Q: The target is an FCP1 homology domain-containing protein from Opitutae bacterium.

Target sequence: MGKLVTFDFDDTLTLPIKDAEGFWVSGGSVPNEKTIATMKEISARGHEIAIVTSRICTEGSKSRINMFVMEHELPVERDTMFTNKEWKADVLEEMGSVLHFDDDKEELERIEAKGISVVEVPHPPGPRR

Starting minibinder: MTNKEFIKKFDKKAKEKGIDEEELAKKSGIKDMDDLLEAIKNAKDEEELLIGYIVFKVFEFNRIVSLKEAKKAFKLMKEREKEIMQ

Predicted structure:
């Protein structure tokens, strides 16, 4: 059937919010509509989608991501895979991911070294408060 | 109605009523996902459906709810909203 394509959550399916002075708002985010649209196109081609995050697996993070999946009607059927602040490459290899979307260049380098194709999602530049 | 529209509508209703969501969930008598799904199916109006939606949110936050269970609950909530509004 299709292949497994994986997406990071933070700064990949979401984008940070900036205040009027150009600093990122702590704890705030908006959906990354371009990445979401790409995910839906990939799913429409018959591929399975899963979310893989370095977040620590807490009830709050599970709820946040599940509600995001529901709200934006993402074509994700698997529960989110949490690496609990560990690198994703080994987990993605074990899952059989063939393509991974992420904003973190260091993650992407490690993932690509495993032979998994990567797409870098642009990370908005700017100072943090 | 999209899930985004549903969520926005019912979050607004809860906020307007000043609902303490955890307290409402405790008072609801809904103990698990099976009870929740039954309550959704049997909601007679938007006020009863709002209770189901709030309990679902509390379950999501305080319990480990699979994505499959969450999708099923949302599907049923949207279906029930359509039936109520006919």
């Amino acid at each position: 059937m299709g292949k497994l394509v994986t997406f990071d959550f933070d700064d990949t399916l979401t984008l940070p919010i900036k205040d009027a002075e150009g600093f990122w708002v702590s704890g705030g985010s908006v959906p990354n509509e371009k990445t979401i649209a790409t995910m839906k196109e990939i799913s429409a081609r018959g591929h399975e989608i899963a979310i893989v995050t370095s977040r620590i697996c807490t009830e709050g993070s599970k709820s946040r991501i599940n509600m995001f999946v529901m709200e934006h009607e993402l074509p994700v059927e698997r529960d989110t895979m949490f690496t609990n602040k560990e690198w994703k490459a080994d987990v993605l290899e074990e899952m059989g991911s063939v393509l991974h979307f992420d904003d973190d260049k260091e993650e992407l380098e490690r993932i690509e070294a495993k032979g998994i194709s990567v797409v870098e999602v642009p990370h908005p530049p700017g100072p943090r408060r | 109605m999209t899930n985004k529209e549903f969520i926005k509508k019912f979050d607004k209703k809860a906020k307007e009523k000043g609902i303490d969501e955890e307290e409402l969930a405790k008072k609801s008598g809904i103990k698990d996902m099976d009870d929740l799904l039954e309550a959704i199916k049997n909601a007679k109006d938007e006020e009863e459906l709002l209770i189901g939606y709030i309990v679902f949110k509390v379950f999501e936050f305080n319990r480990i709810v699979s994505l499959k269970e969450a999708k099923k609950a949302f599907k049923l909530m949207k279906e029930r909203e359509k039936e109520i509004m006919q």

A: Every structure and binding outcome here comes from prediction, and none has been measured.

Q: What does the first step, E60Q, do?

A: It outperforms the start in silico and becomes the running best. In binder helix 4, Glu60 hydrogen-bonds to target Asn66, whereas Gln60 only grazes that area. Target Met70 trades contact with binder Leu67 and Lys71 for Phe56 and Ala70. Removing a negative charge near an acidic surface may be what helps.

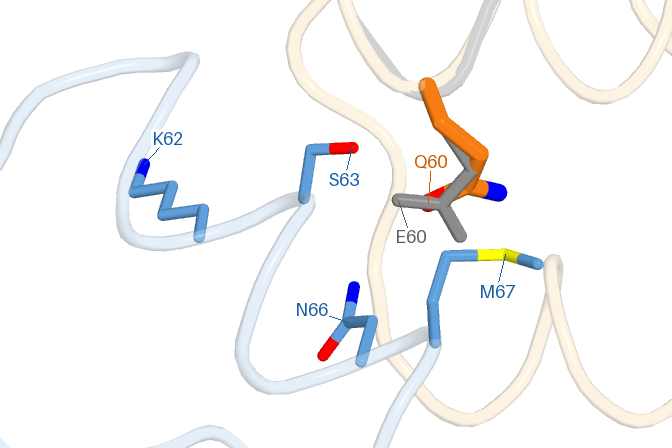
E60Q beside target Lys62, Ser63, Asn66 and Met67, with the old side chain gray, the new one orange and target residues blue. In every panel, a dashed line is a polar contact in that particular model; the discussion ignores those that don't recur across predictions.

Q: How does N3R fare?

A: It scores far below the running best. Asn3, in binder helix 1, hydrogen-bonds to the backbone of target Met70 and, through its own backbone, to Glu73. Arginine still touches both residues but loses those bonds and the contact with target Glu71. It is probably too long for this spot.

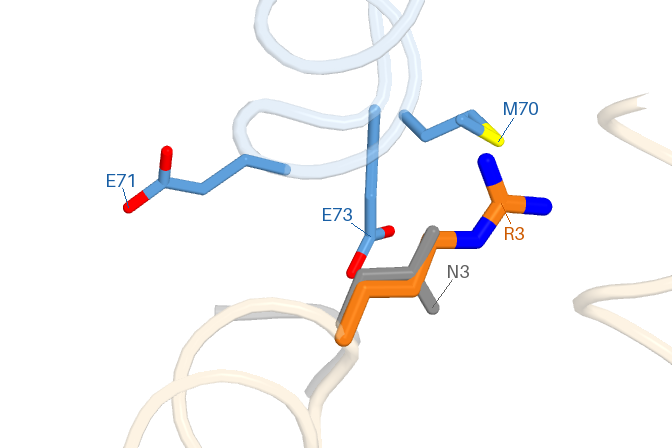
N3R with target Met70, Glu71 and Glu73.

Q: And N3S+I7M?

A: Predicted binding is improved, and both mutations carry forward. Ser3 keeps asparagine's hydrogen bonds and adds another to target Glu73, which also gains a salt bridge with binder Lys78. Along helix 1, Ile7 touches only target Glu71, while Met7 also reaches Met67 and Met70. This step alone cannot divide the credit.

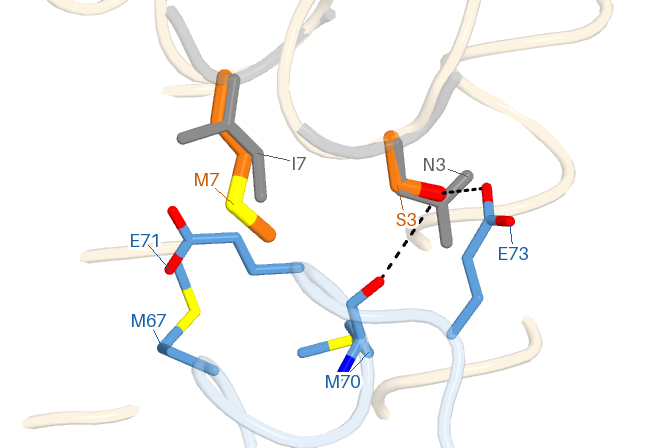
N3S+I7M with target Met67, Met70, Glu71 and Glu73.

Q: What happens with I64G?

A: It is expected to be a much stronger binder and becomes the running best. Ile64, in a binder loop, rests against target Lys62. Gly64 instead makes a backbone hydrogen bond to target Glu59, and binder Gln60 now bonds to target Asn66. Glycine's small size and flexibility plausibly let the loop settle closer.

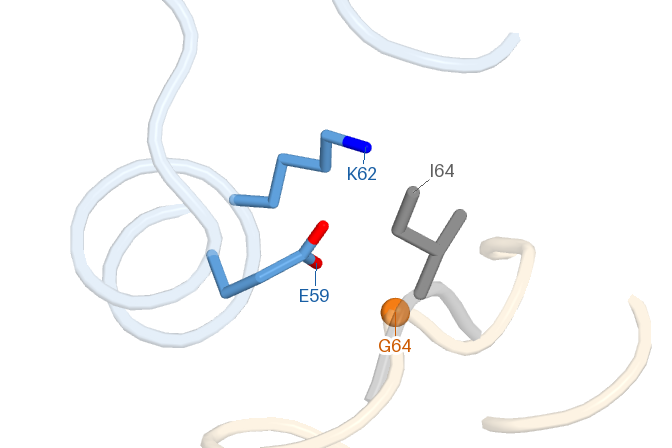
I64G with target Glu59 and Lys62.

Q: What about F56M+S66Y?

A: The pair underperforms badly in silico. Binder Phe56, in helix 4, lies against target Met67 and Met70, but Met56 keeps only Met67. In the loop, Ser66 hardly reaches the target, while Tyr66 leans on target Asp79. Either the lost ring or the added bulk could be responsible.

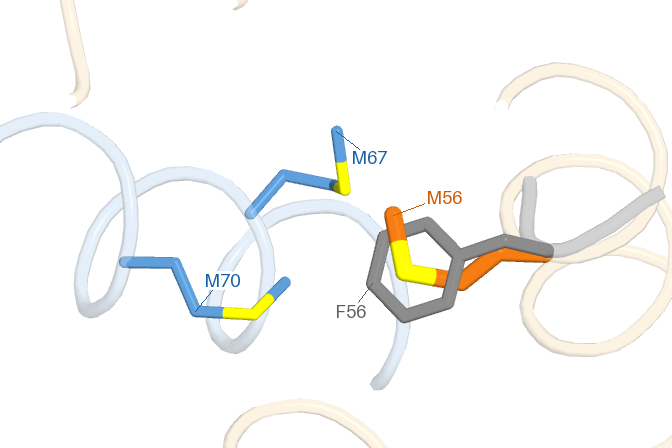
F56M with target Met67 and Met70.

Q: What does S3K give?

A: Predicted binding is sharply reduced. No reliable bound arrangement emerges, so lysine's contacts cannot be described. Together with the arginine result, this suggests that binder position 3 needs a short hydrogen-bonding side chain, even with target Glu71 and Glu73 nearby to attract a positive charge.

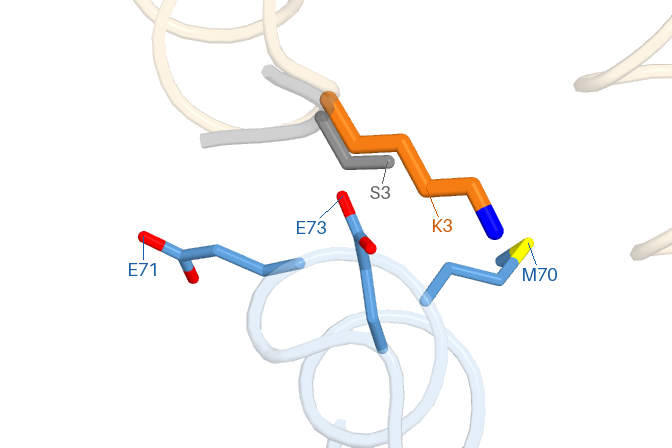
S3K with target Met70, Glu71 and Glu73.

Q: And K78R?

A: It scores about level with the running best, so Lys78 stays. Both residues form a salt bridge from binder helix 5 to target Glu73, and either positive group appears to serve.

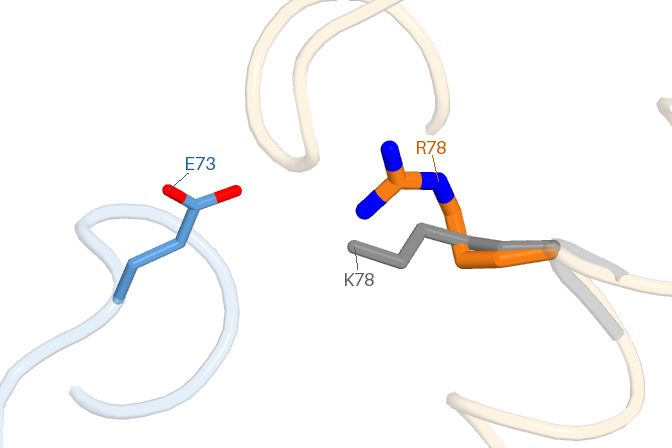
K78R with target Glu73.

Q: How does F56W+F74N do?

A: It is computed to be highly unfavorable. Binder Trp56 still touches target Met67 and Met70, and Asn74, in helix 5, touches Met70 as Phe74 does. However, binder Ser3 loses a hydrogen bond to target Glu73 and some packing. A larger ring could shift the fit, and polar asparagine may be a poor cover for methionine, but their effects are not separated.

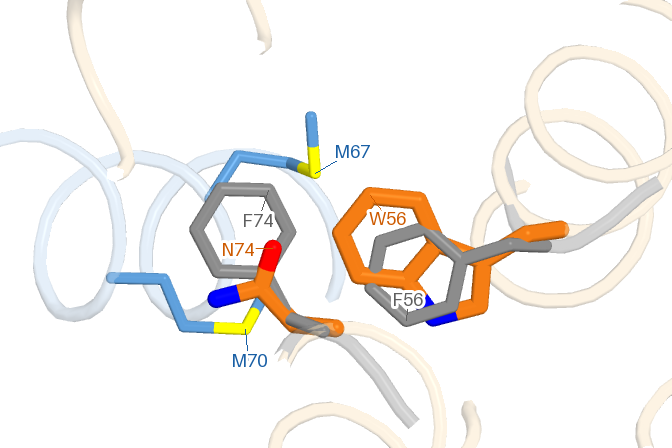
F56W+F74N with target Met67 and Met70.

Q: What comes of L67H?

A: It scores far below the running best. Leu67, in binder helix 5, nestles against target Asn66, Val69, Val76 and Glu77. Histidine keeps the backbone bond to target Asp79 and adds hydrogen bonds to Asn66, Thr80 and the Arg78 backbone, but leaves both valines. The new polar contacts apparently cannot replace that hydrophobic fit.

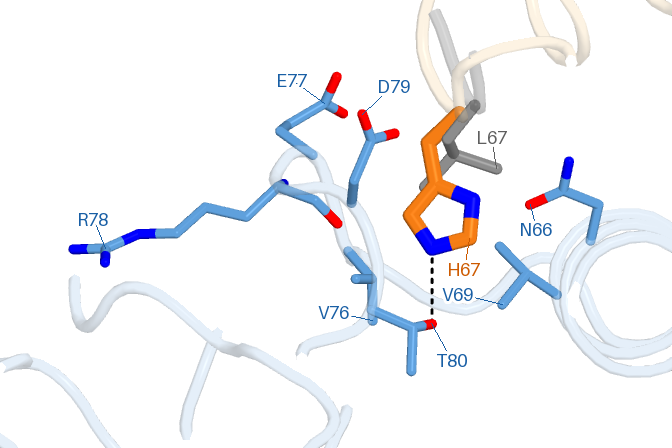
L67H with target Asn66, Val69, Val76, Glu77, Arg78, Asp79 and Thr80.

Q: And F56W+V65S?

A: It is expected to be a weaker binder. Binder Trp56 retains both target methionines, and Ser65 keeps valine's backbone bond from the loop to target Asn66. Some contacts appear elsewhere, but target Met70 loses its bond to binder Ser3 and its packing with Met7, and binder Gln60 lets go of Asn66. Both tryptophan designs disturb Ser3, which hints at crowding, though neither tests tryptophan alone.

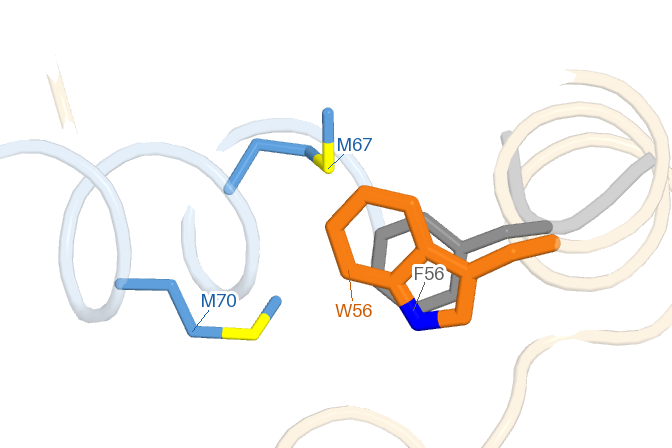
F56W with target Met67 and Met70.

Q: What does K4N do?

A: Predicted binding is essentially unchanged, and Lys4 remains. In binder helix 1, lysine simply lies against target Glu71, while asparagine adds side-chain and backbone hydrogen bonds to it. They may merely replace bonds to water.

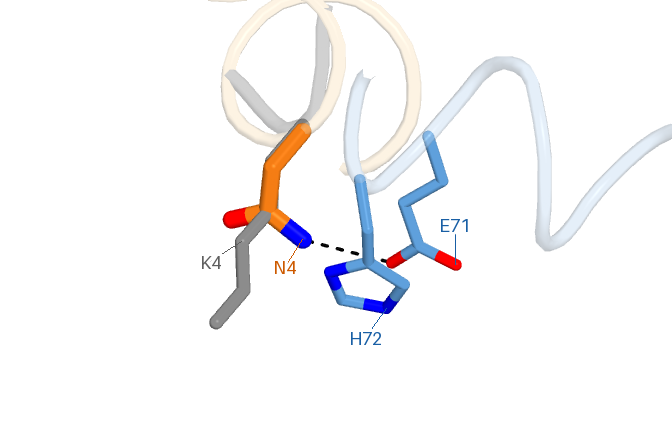
K4N with target Glu71 and His72.

Q: And F61L?

A: It performs about the same in silico, so Phe61 is kept. This residue in binder helix 4 touches target Gly60 as phenylalanine and Ser63 as leucine. The ring seems dispensable here.

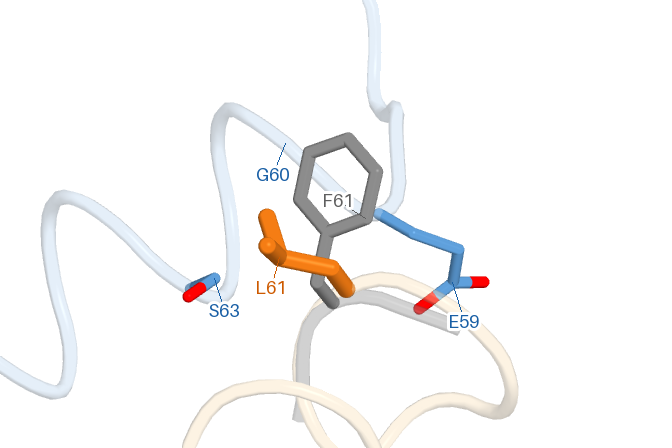
F61L with target Glu59, Gly60 and Ser63.

Q: What about G64R+K71R?

A: Predicted binding is greatly reduced. Binder Arg64 gives up glycine's bond to target Glu59 and brings a positive charge close to target Lys62, while binder Gln60 and Val65 lose their bonds to target Asn66. In helix 5, Arg71 keeps lysine's bond to the target Val76 backbone and adds one to Leu74, but drops the salt bridge with Glu77. Either mutation could be costly.

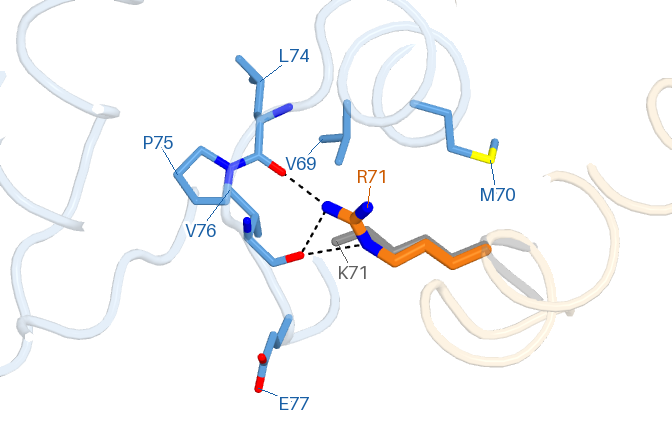
K71R with target Val69, Met70, Leu74, Pro75, Val76 and Glu77.

Q: How does V65L+A70M fare?

A: It underperforms by a wide margin in silico. Binder Leu65 preserves the loop's backbone bond to target Asn66. In helix 5, alanine touches only target Met70, while the new methionine also reaches Asn66 and Met67. Yet binder Met7 and Phe56 lose target Met70, and Gln60 loses its hydrogen bond. The added bulk may push these neighbors aside, though neither mutation is tested alone.

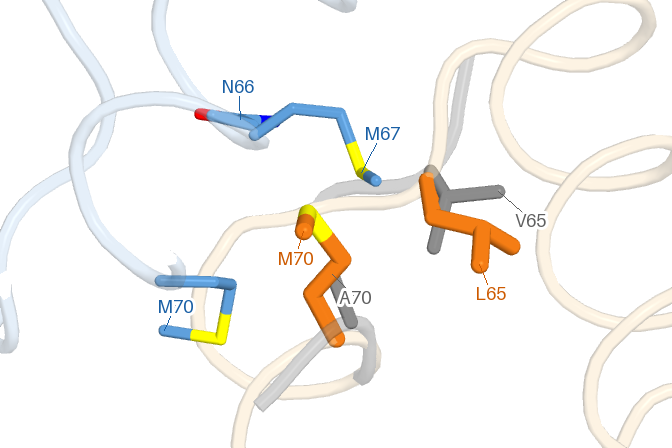
V65L+A70M with target Asn66, Met67 and Met70.

Q: And Q60K?

A: It is computed to be strongly unfavorable. Binder Gln60 hydrogen-bonds to target Asn66, but lysine yields no trustworthy model of the complex, leaving the cause unclear. Since glutamine also scores above glutamate, a neutral polar group seems to suit this position better than either charge.

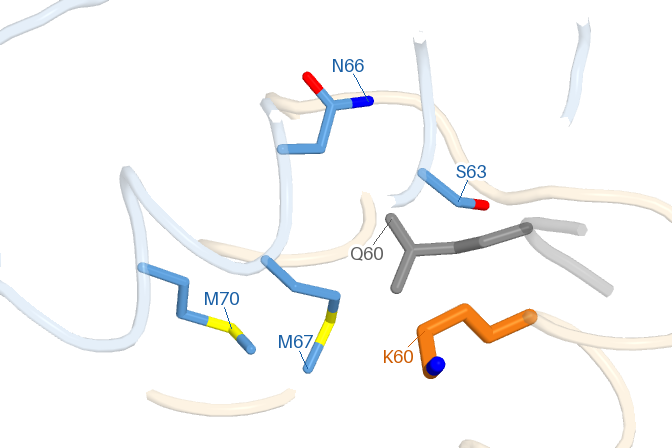
Q60K with target Ser63, Asn66, Met67 and Met70.

Q: What does M7I do?

A: It scores on a par with the running best, which keeps Met7. Binder Ile7 touches target Met67 and Glu71 but not Met70, and binder Lys57 loses contact with Met67. Since this reversal costs so little, the earlier gain from N3S+I7M probably owes more to serine.

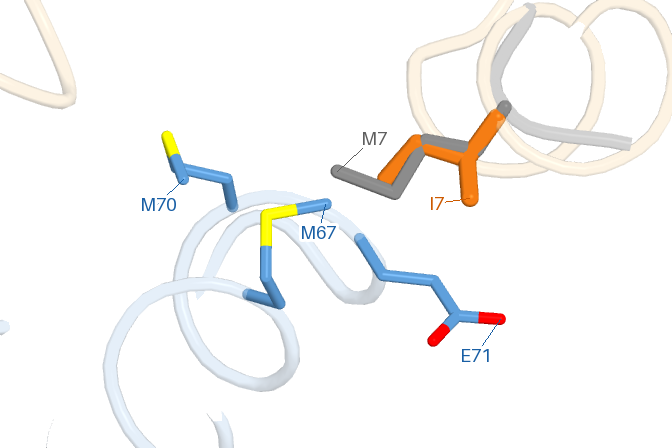
M7I with target Met67, Met70 and Glu71.

Q: Which design is best overall?

A: The one carrying N3S+I7M+E60Q+I64G, which scores far above the start and has a confidently predicted interface.

Final sequence: MTSKEFMKKFDKKAKEKGIDEEELAKKSGIKDMDDLLEAIKNAKDEEELLIGYIVFKVFQFNRGVSLKEAKKAFKLMKEREKEIMQ

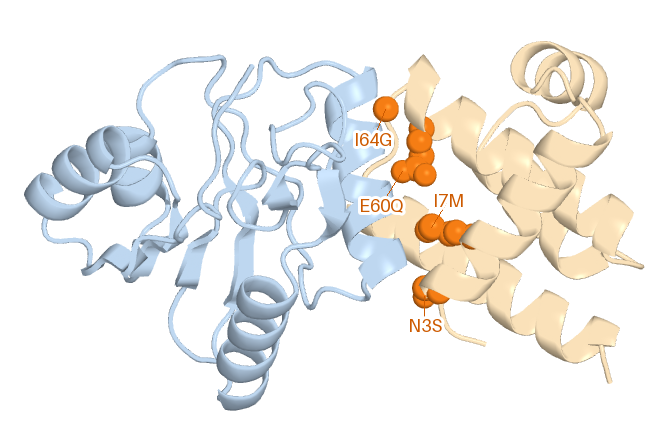
The final complex, with the target pale blue, the binder pale orange and side chains that differ from the start as orange spheres.

Q: What does this target want from a binder?

A: The predictions favor a close hydrophobic fit bordered by hydrogen bonds. Binder Phe56, Ala70 and Phe74 surround target Met70, while Leu67 covers target Val69 and Val76. They favor a short polar residue at binder position 3, neutral glutamine at 60 facing target Asn66, and glycine at 64, with the loop's backbone bonding to target Glu59 and Asn66. Binder Lys71 and Lys78 supply positive partners for target Glu77 and Glu73. Positions 4, 7, 61 and 78 tolerate the alternatives tried.

The predictions disfavor long positive side chains at binder position 3, either charge at 60, bulk at 64 and histidine at 67. Replacing Phe56 or Phe74, or enlarging Ala70, also looks risky, although that evidence comes only from paired mutations.